Biochemist: The target is a HIRAN domain-containing protein from Gammaproteobacteria.

Its sequence is: MPQLFVAEPDIPPLHLSLAGFQYHRAEGIWPFLRPGLELRLRREPWNRHDPLAVAVYYRREKLGYLPRTDNAAVARWLDQGRTLRASIAGLAEGGYPRGRVQLRVQLTHGAPVLS

The starting nanobody, numbered sequentially, is: QVQLQESGGGLVQPGGSLRLSCAASGFTFSDNWMYWVRQAPEKGLEWVSTIGEDGDITYYADSVKGRFTVSRDNAKNTLYLQMNSLKPEDAAQYYCAKDRGEYVGIGTLYRGQGTQVTVSS

Co-folded model of the target and the binder:
């Protein structure tokens, strides 16, 4: 039977370092961050500093942004309605507050999500 | 079931005005950021405006800033877009939309059926 959605060619996951100043807000949530946690992404087309800005959240807390230098593909995927998944790939040495959150963003197969 | 029903589109001359409405049901309207997006024939979706839960925070695309005003009435579960000084470039299908899921982009929004705005001399 034909598929109900278009299968995408395999596109390797993107590995990105979380950017931005949100580590002060992260003090209360840092102990709960661990590899594998799914993160929320929100496009900010209104962002005056970067029209391709993609904000990164854990639950309702904004953690920061995808790096400006590396956000274009993800911004386009979100604007095109592609399906994707974002998660913590790792926590870099240095810990809080100087630690870095490594993100994994992967394009998943299927048609744009409409529900 | 989530429903978004746009109305108020039509044919106007350049410089004219229209007021779009969007009746919402099936979700807690006041807990959701709401969006207007539009699509001209054979074009991609274009973000037009965003309004926060209380209506205190509004954002506009540069192409419509100063001409369009987004508002909401949470008691009536209704989103509005007042469009003034319309230009031929504004002609499009206009969609009311809301956030959906963990990955929020212009193309991932839950959209209504849309209402057509046509601007011609």
């Amino acid at each position: 039977m034909p598929q109900l959605f278009v299968a995408e060619p395999d596109i390797p996951p993107l590995h990105l370092s979380l950017a931005g100043f949100q580590y002060h807000r992260a003090e209360g949530i840092w102990p709960f961050l661990r590899p594998g946690l799914e993160l929320r992404l929100r496009r900010e087309p209104w962002n005056r500093h970067d029209p391709l800005a993609v904000a990164v959240y854990y639950r309702r807390e904004k953690l920061g942004y995808l790096p400006r230098t590396d956000n274009a593909a993800v911004a386009r995927w979100l604007d095109q309605g592609r399906t994707l998944r974002a998660s913590i790939a790792g926590l870099a040495e240095g810990g809080y507050p100087r630690g870095r959150v490594q993100l994994r963003v992967q394009l998943t197969h299927g048609a744009p999500v409409l529900s | 079931q989530v429903q978004l029903q746009e109305s108020g589109g039509g044919l106007v001359q350049p410089g004219g005005s229209l007021r779009l409405s969007c009746a919402a049901s099936g979700f807690t309207f006041s807990d959701n950021w709401m969006y207007w997006v539009r699509q001209a024939p054979e074009k991609g979706l274009e973000w037009v405006s965003t309004i926060g839960e209380d209506g205190d925070i509004t954002y506009y695309a540069d192409s419509v800033k100063g001409r369009f005003t987004v508002s909401r009435d949470n008691a009536k579960n209704t989103l509005y877009l007042q469009m003034n000084s319309l230009k031929p470039e504004d002609a499009a299908q206009y969609y009311c939309a809301k956030d959906r899921g963990e990955y929020v982009g212009i193309g991932t929004l839950y959209r209504g059926q849309g209402t057509q705005v046509t601007v011609s001399s």

All structures and binding outcomes here are computed predictions, not measurements.

What does the binder mutation R100K do?

Structural biologist: R100, in CDR3, rests against the target's V113 and L114 and hydrogen-bonds to the L114 backbone. The mutant is predicted to bind far more weakly. No reliable pose emerges, perhaps because lysine keeps the charge but lacks arginine's broad, flat hydrogen-bonding tip.

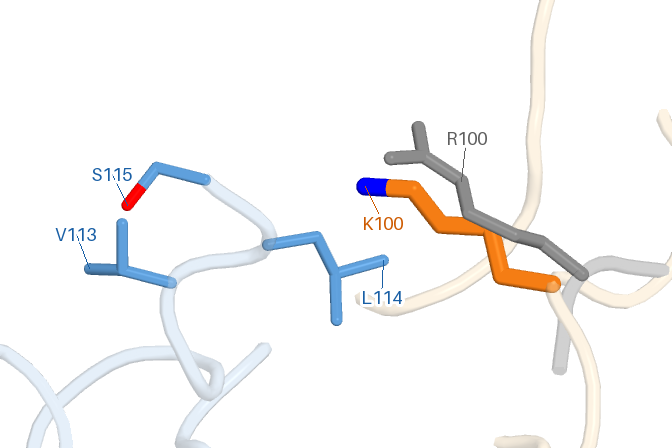
R100K beside target V113, L114 and S115, with the old side chain gray, the new one orange and target residues blue. Throughout, dashed lines are the polar contacts of just the one model drawn; only those that persist from model to model count as bonds in the text.

Biochemist: What about E102I, in the same loop?

Structural biologist: E102 lies against target R40 and pairs backbone to backbone with L41. Isoleucine brings a large predicted gain and joins the parent sequence. It keeps both contacts and adds packing against target E38, while binder G101 gains a backbone hydrogen bond to R40. Removing a negative charge near E38 probably helps, and a β-branched residue suits strand-like pairing.

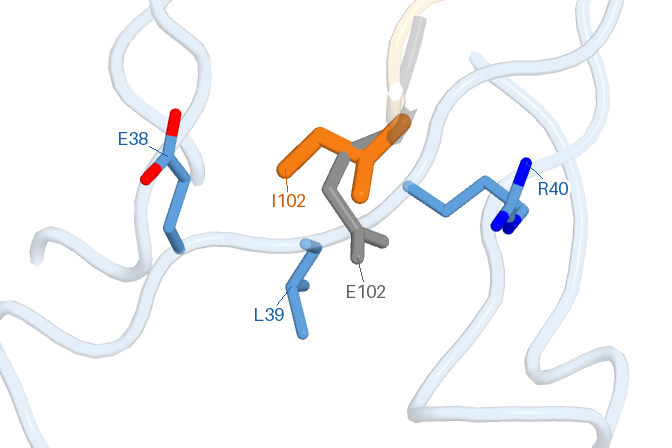
E102I with target E38, L39 and R40.

Biochemist: And D99N?

Structural biologist: D99, also in CDR3, forms salt bridges with target R40 and R42. This mutant ranks far lower and cannot be placed with confidence. Lost charge is one possible cause, but this mutation alone cannot separate that from a problem with asparagine itself.

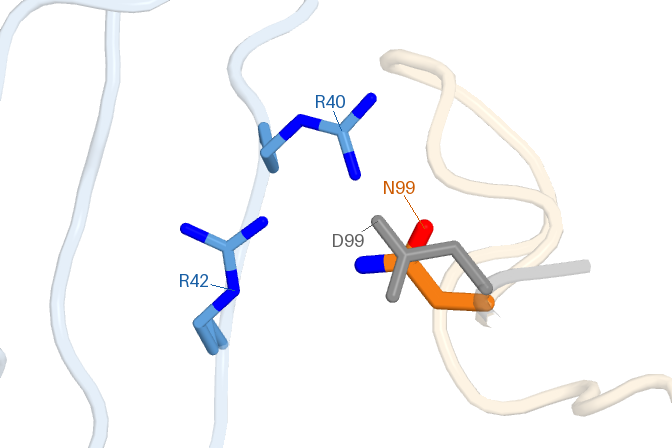
D99N overlaid on the parent's pose, with target R40 and R42.

Biochemist: How does Y103N fare?

Structural biologist: This CDR3 tyrosine nestles among target E38, L41, L84, R85 and A86, hydrogen-bonding to E38 and the A86 backbone. The predicted loss is large. Asparagine touches only L41 and L84, bonding to their backbones, and probably cannot fill the ring's space. Binder D99 also loses its bridge to target R42, and binder K65 comes near the like-charged target R48.

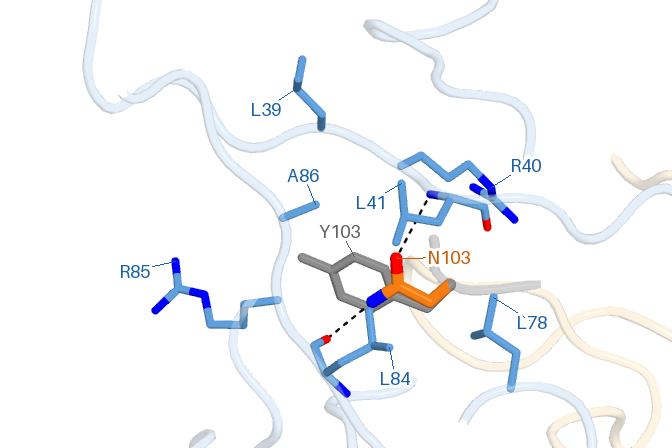
Y103N with target residues including L41, L84, R85 and A86.

Biochemist: What happens with I57T, in CDR2?

Structural biologist: I57 makes no lasting contact with the target. The mutant is predicted to bind more tightly, so T57 is carried forward. Threonine makes no lasting contact either, and binder R100 stops packing against target L114, so the contacts don't explain the gain.

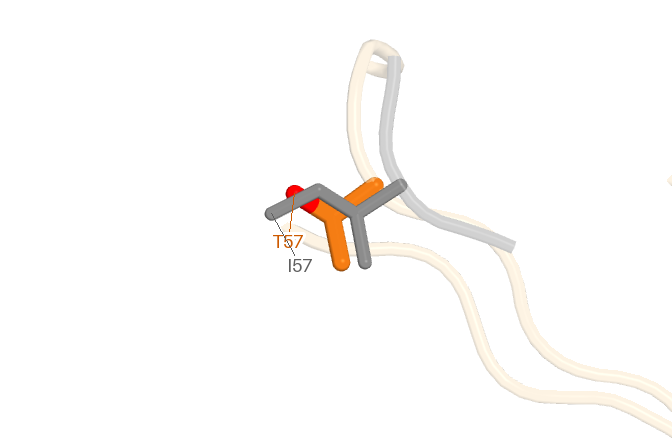
I57T, with no target residue near enough to show.

Biochemist: Back in CDR3, what does G105L do?

Structural biologist: G105 only grazes target R43, L78 and D79. Leucine ranks much lower, with no dependable pose. There may be no room for a bulky side chain, or the loop may need a backbone shape that glycine adopts more easily.

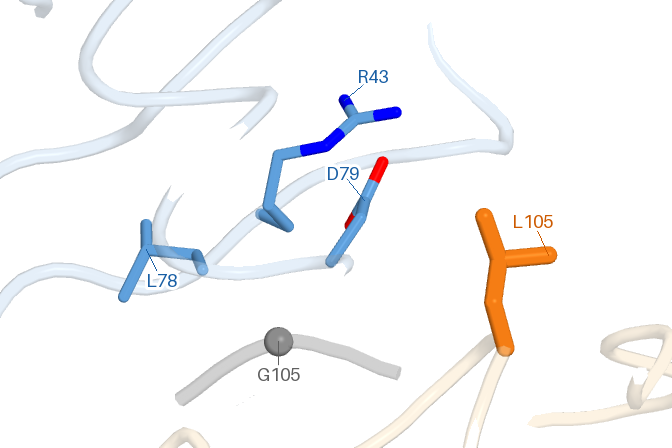
G105L overlaid on the parent's pose, with target R43, L78 and D79.

Biochemist: And next door, I106K?

Structural biologist: I106 leans on target D79. With lysine, the nanobody is predicted to bind much more weakly, and its placement becomes uncertain. Although lysine could in principle pair with that aspartate, compact nonpolar packing seems to matter more here.

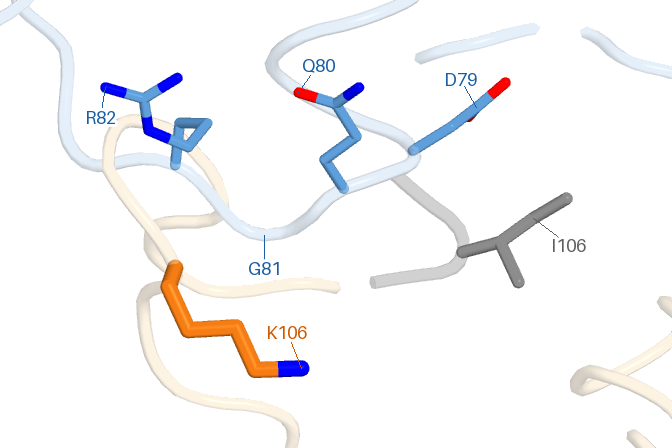
I106K overlaid on the parent's pose, with target D79, Q80, G81 and R82.

Biochemist: What about G55N?

Structural biologist: G55 sits in CDR2 without a persistent target contact. The ranking hardly moves, and the parent sequence stays. Asparagine finds no partner either, which may be why it is tolerated, although binder Y35 loses its hydrogen bond to target R42.

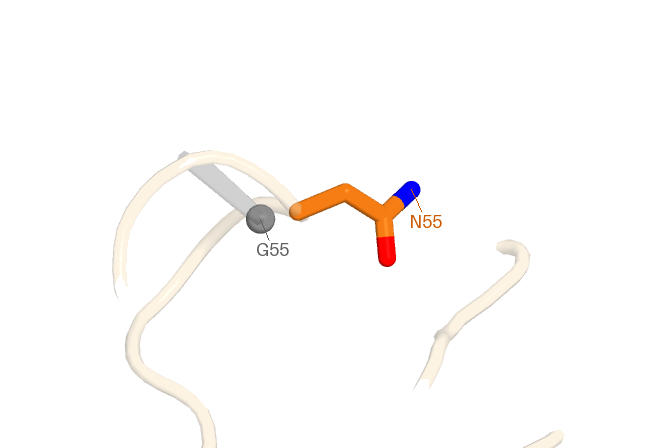
G55N, with no target residue within drawing distance.

Biochemist: How does Y59I compare?

Structural biologist: Y59, in CDR2, packs against target W46. The mutation gives a large predicted loss and leaves no convincing bound arrangement. Isoleucine is hydrophobic too, but probably cannot replace a flat aromatic surface against tryptophan.

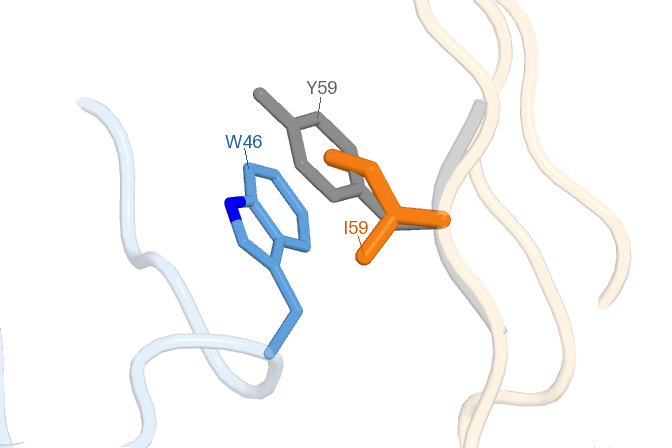
Y59I overlaid on the parent's pose, with target W46.

Biochemist: What does Y103L do?

Structural biologist: Y103 hydrogen-bonds to target E38 and the A86 backbone while contacting L41, L84, R85 and A86. Leucine ranks far lower. Its packing shifts to target L78, T83 and L84, both hydrogen bonds disappear, and binder Y35 loses its bond to target R42. Nonpolar bulk alone appears insufficient.

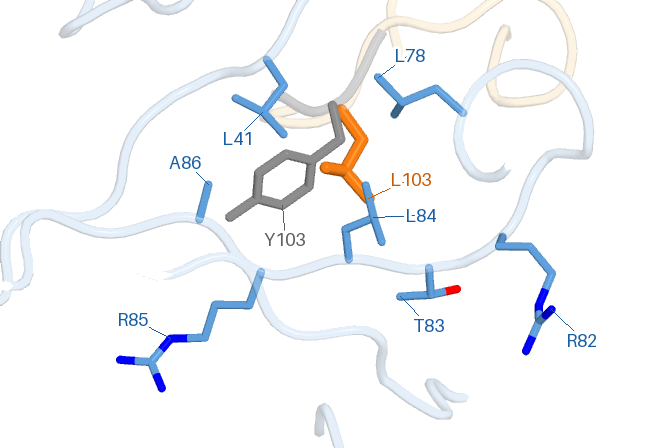
Y103L with target residues including L41, L78, T83 and L84.

Biochemist: And G52R, in CDR2?

Structural biologist: G52 has no consistent partner on the target. The mutant ranks higher and becomes the parent sequence. Arginine has no consistent partner either, so direct contacts offer no explanation.

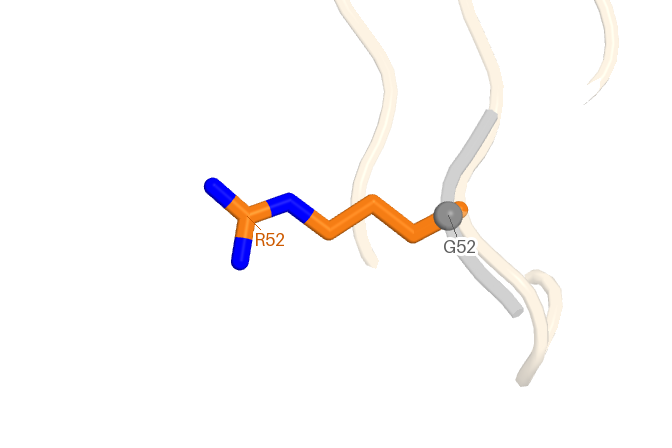
G52R, with no target residue close enough to appear.

Biochemist: What about nearby T50I?

Structural biologist: T50 sits against target W46. Predicted binding is essentially unchanged, so threonine stays. Isoleucine makes the same contact, suggesting that either β-branched side chain fits and the hydroxyl adds little.

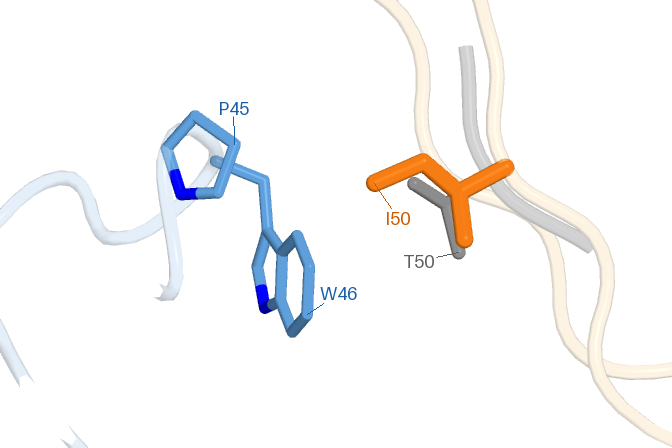
T50I with target P45 and W46.

Biochemist: How does Y103R fare?

Structural biologist: The parent's tyrosine still lies against target L41 and L84 through A86, with hydrogen bonds to E38 and A86. Arginine causes a large predicted loss, and no trustworthy pose results. It might have paired with E38, but a flexible, charged chain probably suits this leucine-lined site poorly.

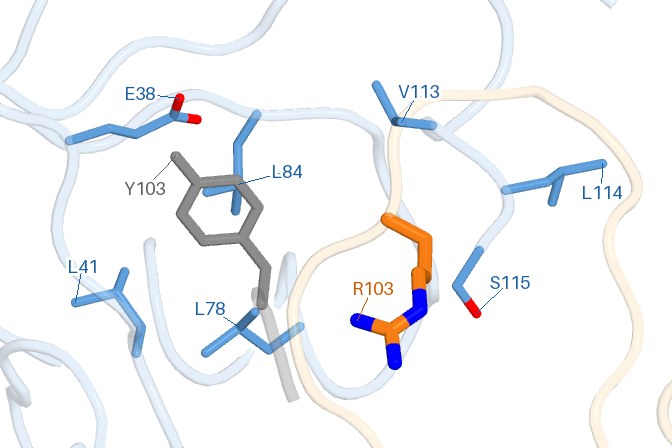
Y103R overlaid on the parent's pose, with target residues including E38, L41, L78 and L84.

Biochemist: What happens with E53Q?

Structural biologist: In the current parent sequence, E53 of CDR2 forms a salt bridge with target R60. The mutant is predicted to bind far more weakly and has no well-defined pose. Glutamine is about the same size but neutral, which points to the charge as the useful feature.

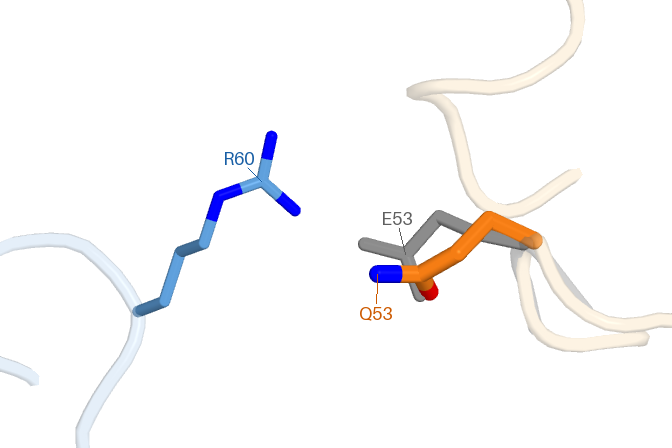
E53Q overlaid on the parent's pose, with target R60.

Biochemist: And Y103F?

Structural biologist: That removes just the hydroxyl from the tyrosine that bonds to target E38 and the A86 backbone. The mutant ranks far lower. The ring still meets target L41, L84 and R85, but both hydrogen bonds and the A86 packing are gone, as is binder G101's bond to target R40. Together with the other replacements, this suggests the site needs both ring and hydroxyl.

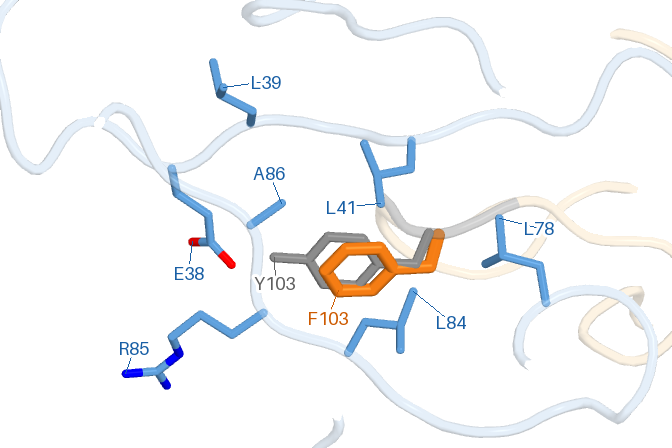
Y103F with target residues including E38, L41, L84, R85 and A86.

Biochemist: What does G101Q do?

Structural biologist: G101, in CDR3, hydrogen-bonds through its backbone to target R40. Glutamine produces a large predicted loss. It merely brushes R40, possibly because adding a side chain disturbs a loop shape that favors glycine.

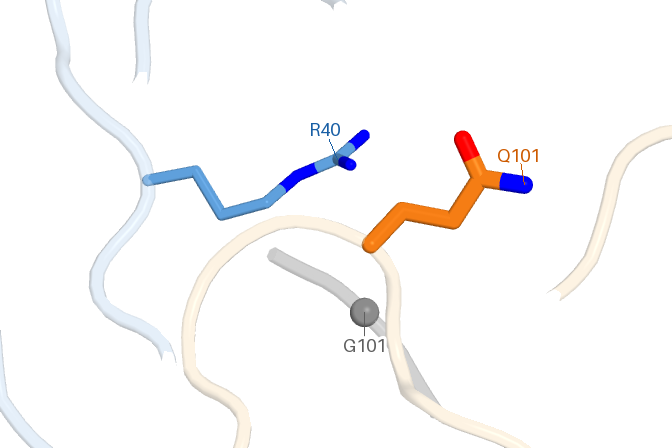
G101Q with target R40.

Biochemist: How about D99P?

Structural biologist: D99 still forms salt bridges with target R40 and R42. Proline ranks about level with the parent sequence and is not adopted. It makes only glancing contact with R42, and binder G101 loses its bond to R40. The bridges therefore seem dispensable here, so lost charge alone cannot account for D99N. Proline might compensate by stiffening the loop, but the contacts don't settle it.

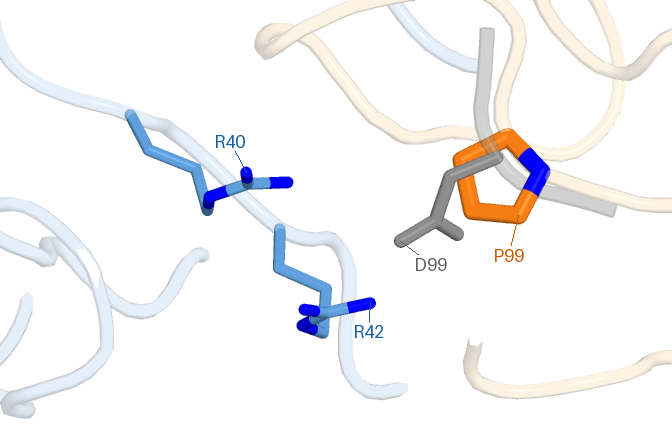
D99P with target R40 and R42.

Biochemist: In CDR1, what does Y35Q do?

Structural biologist: Y35 hydrogen-bonds to target R42. There is no appreciable predicted change, and tyrosine stays. Glutamine scarcely reaches R42, so that bond probably contributes little, as G55N also suggests.

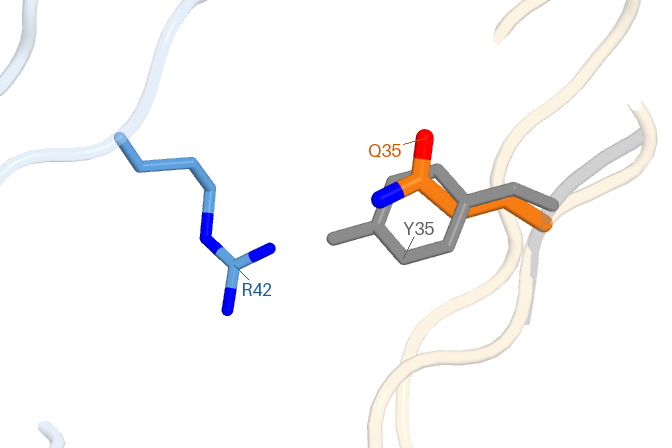
Y35Q with target R42.

Biochemist: And D31E?

Structural biologist: D31, also in CDR1, has only marginal contact with target R60. The mutant ranks about the same, leaving the parent sequence in place. Glutamate keeps the charge, and its extra length brings no firmer contact.

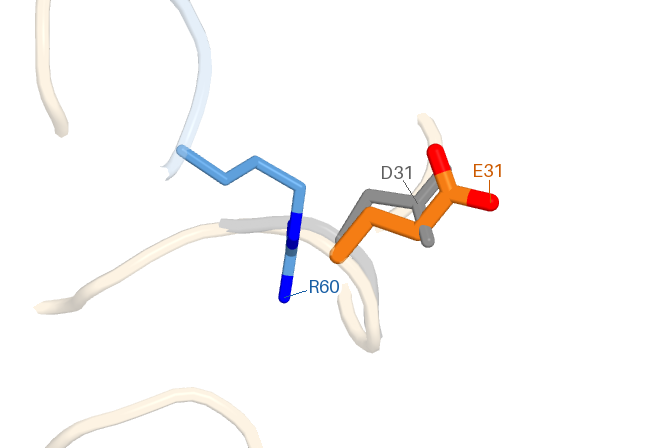
D31E with target R60.

Biochemist: Which design ranks highest overall?

Structural biologist: The one carrying E102I, I57T and G52R. It is predicted to bind far more tightly than the start, with a confidently modelled interface.

Its sequence is: QVQLQESGGGLVQPGGSLRLSCAASGFTFSDNWMYWVRQAPEKGLEWVSTIREDGDTTYYADSVKGRFTVSRDNAKNTLYLQMNSLKPEDAAQYYCAKDRGIYVGIGTLYRGQGTQVTVSS

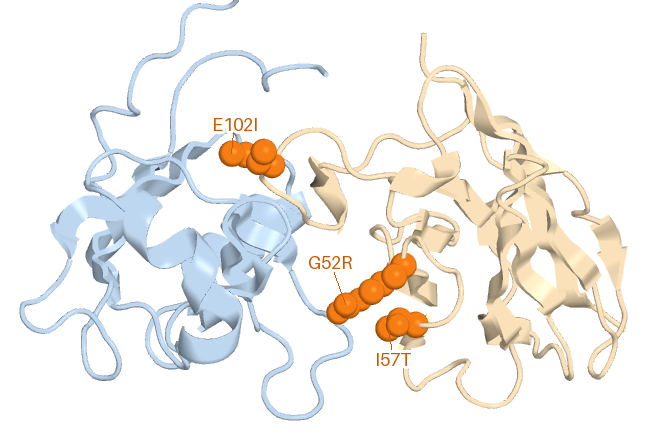
The final complex, with the target pale blue, the binder pale orange and side chains that differ from the start as orange spheres.

Biochemist: So what does this target want from a binder?

Structural biologist: The predictions favor a CDR3 that pairs its backbone with the target's: binder I102 and V104 along the L41 to R43 strand, and binder G107 against L78 and D79 in the helix. Within that loop, they favor isoleucine over glutamate at 102 and tyrosine at 103, for both its ring and its hydroxyl. A second patch surrounds target W46 with binder W33, W47, T50 and Y59, where 59 appears to need an aromatic ring. An acidic residue at binder 53 pairs with target R60.

Binder R52 and T57 are favored without an evident contact, while 31, 35, 50 and 55 tolerate the replacements tried. Position 99 accepts aspartate or proline, but not asparagine. The predictions argue against large side chains in place of G101 or G105, against neutralizing E53, and against lysine at 106 or 100, even though R100 has no steady target contact in the final design.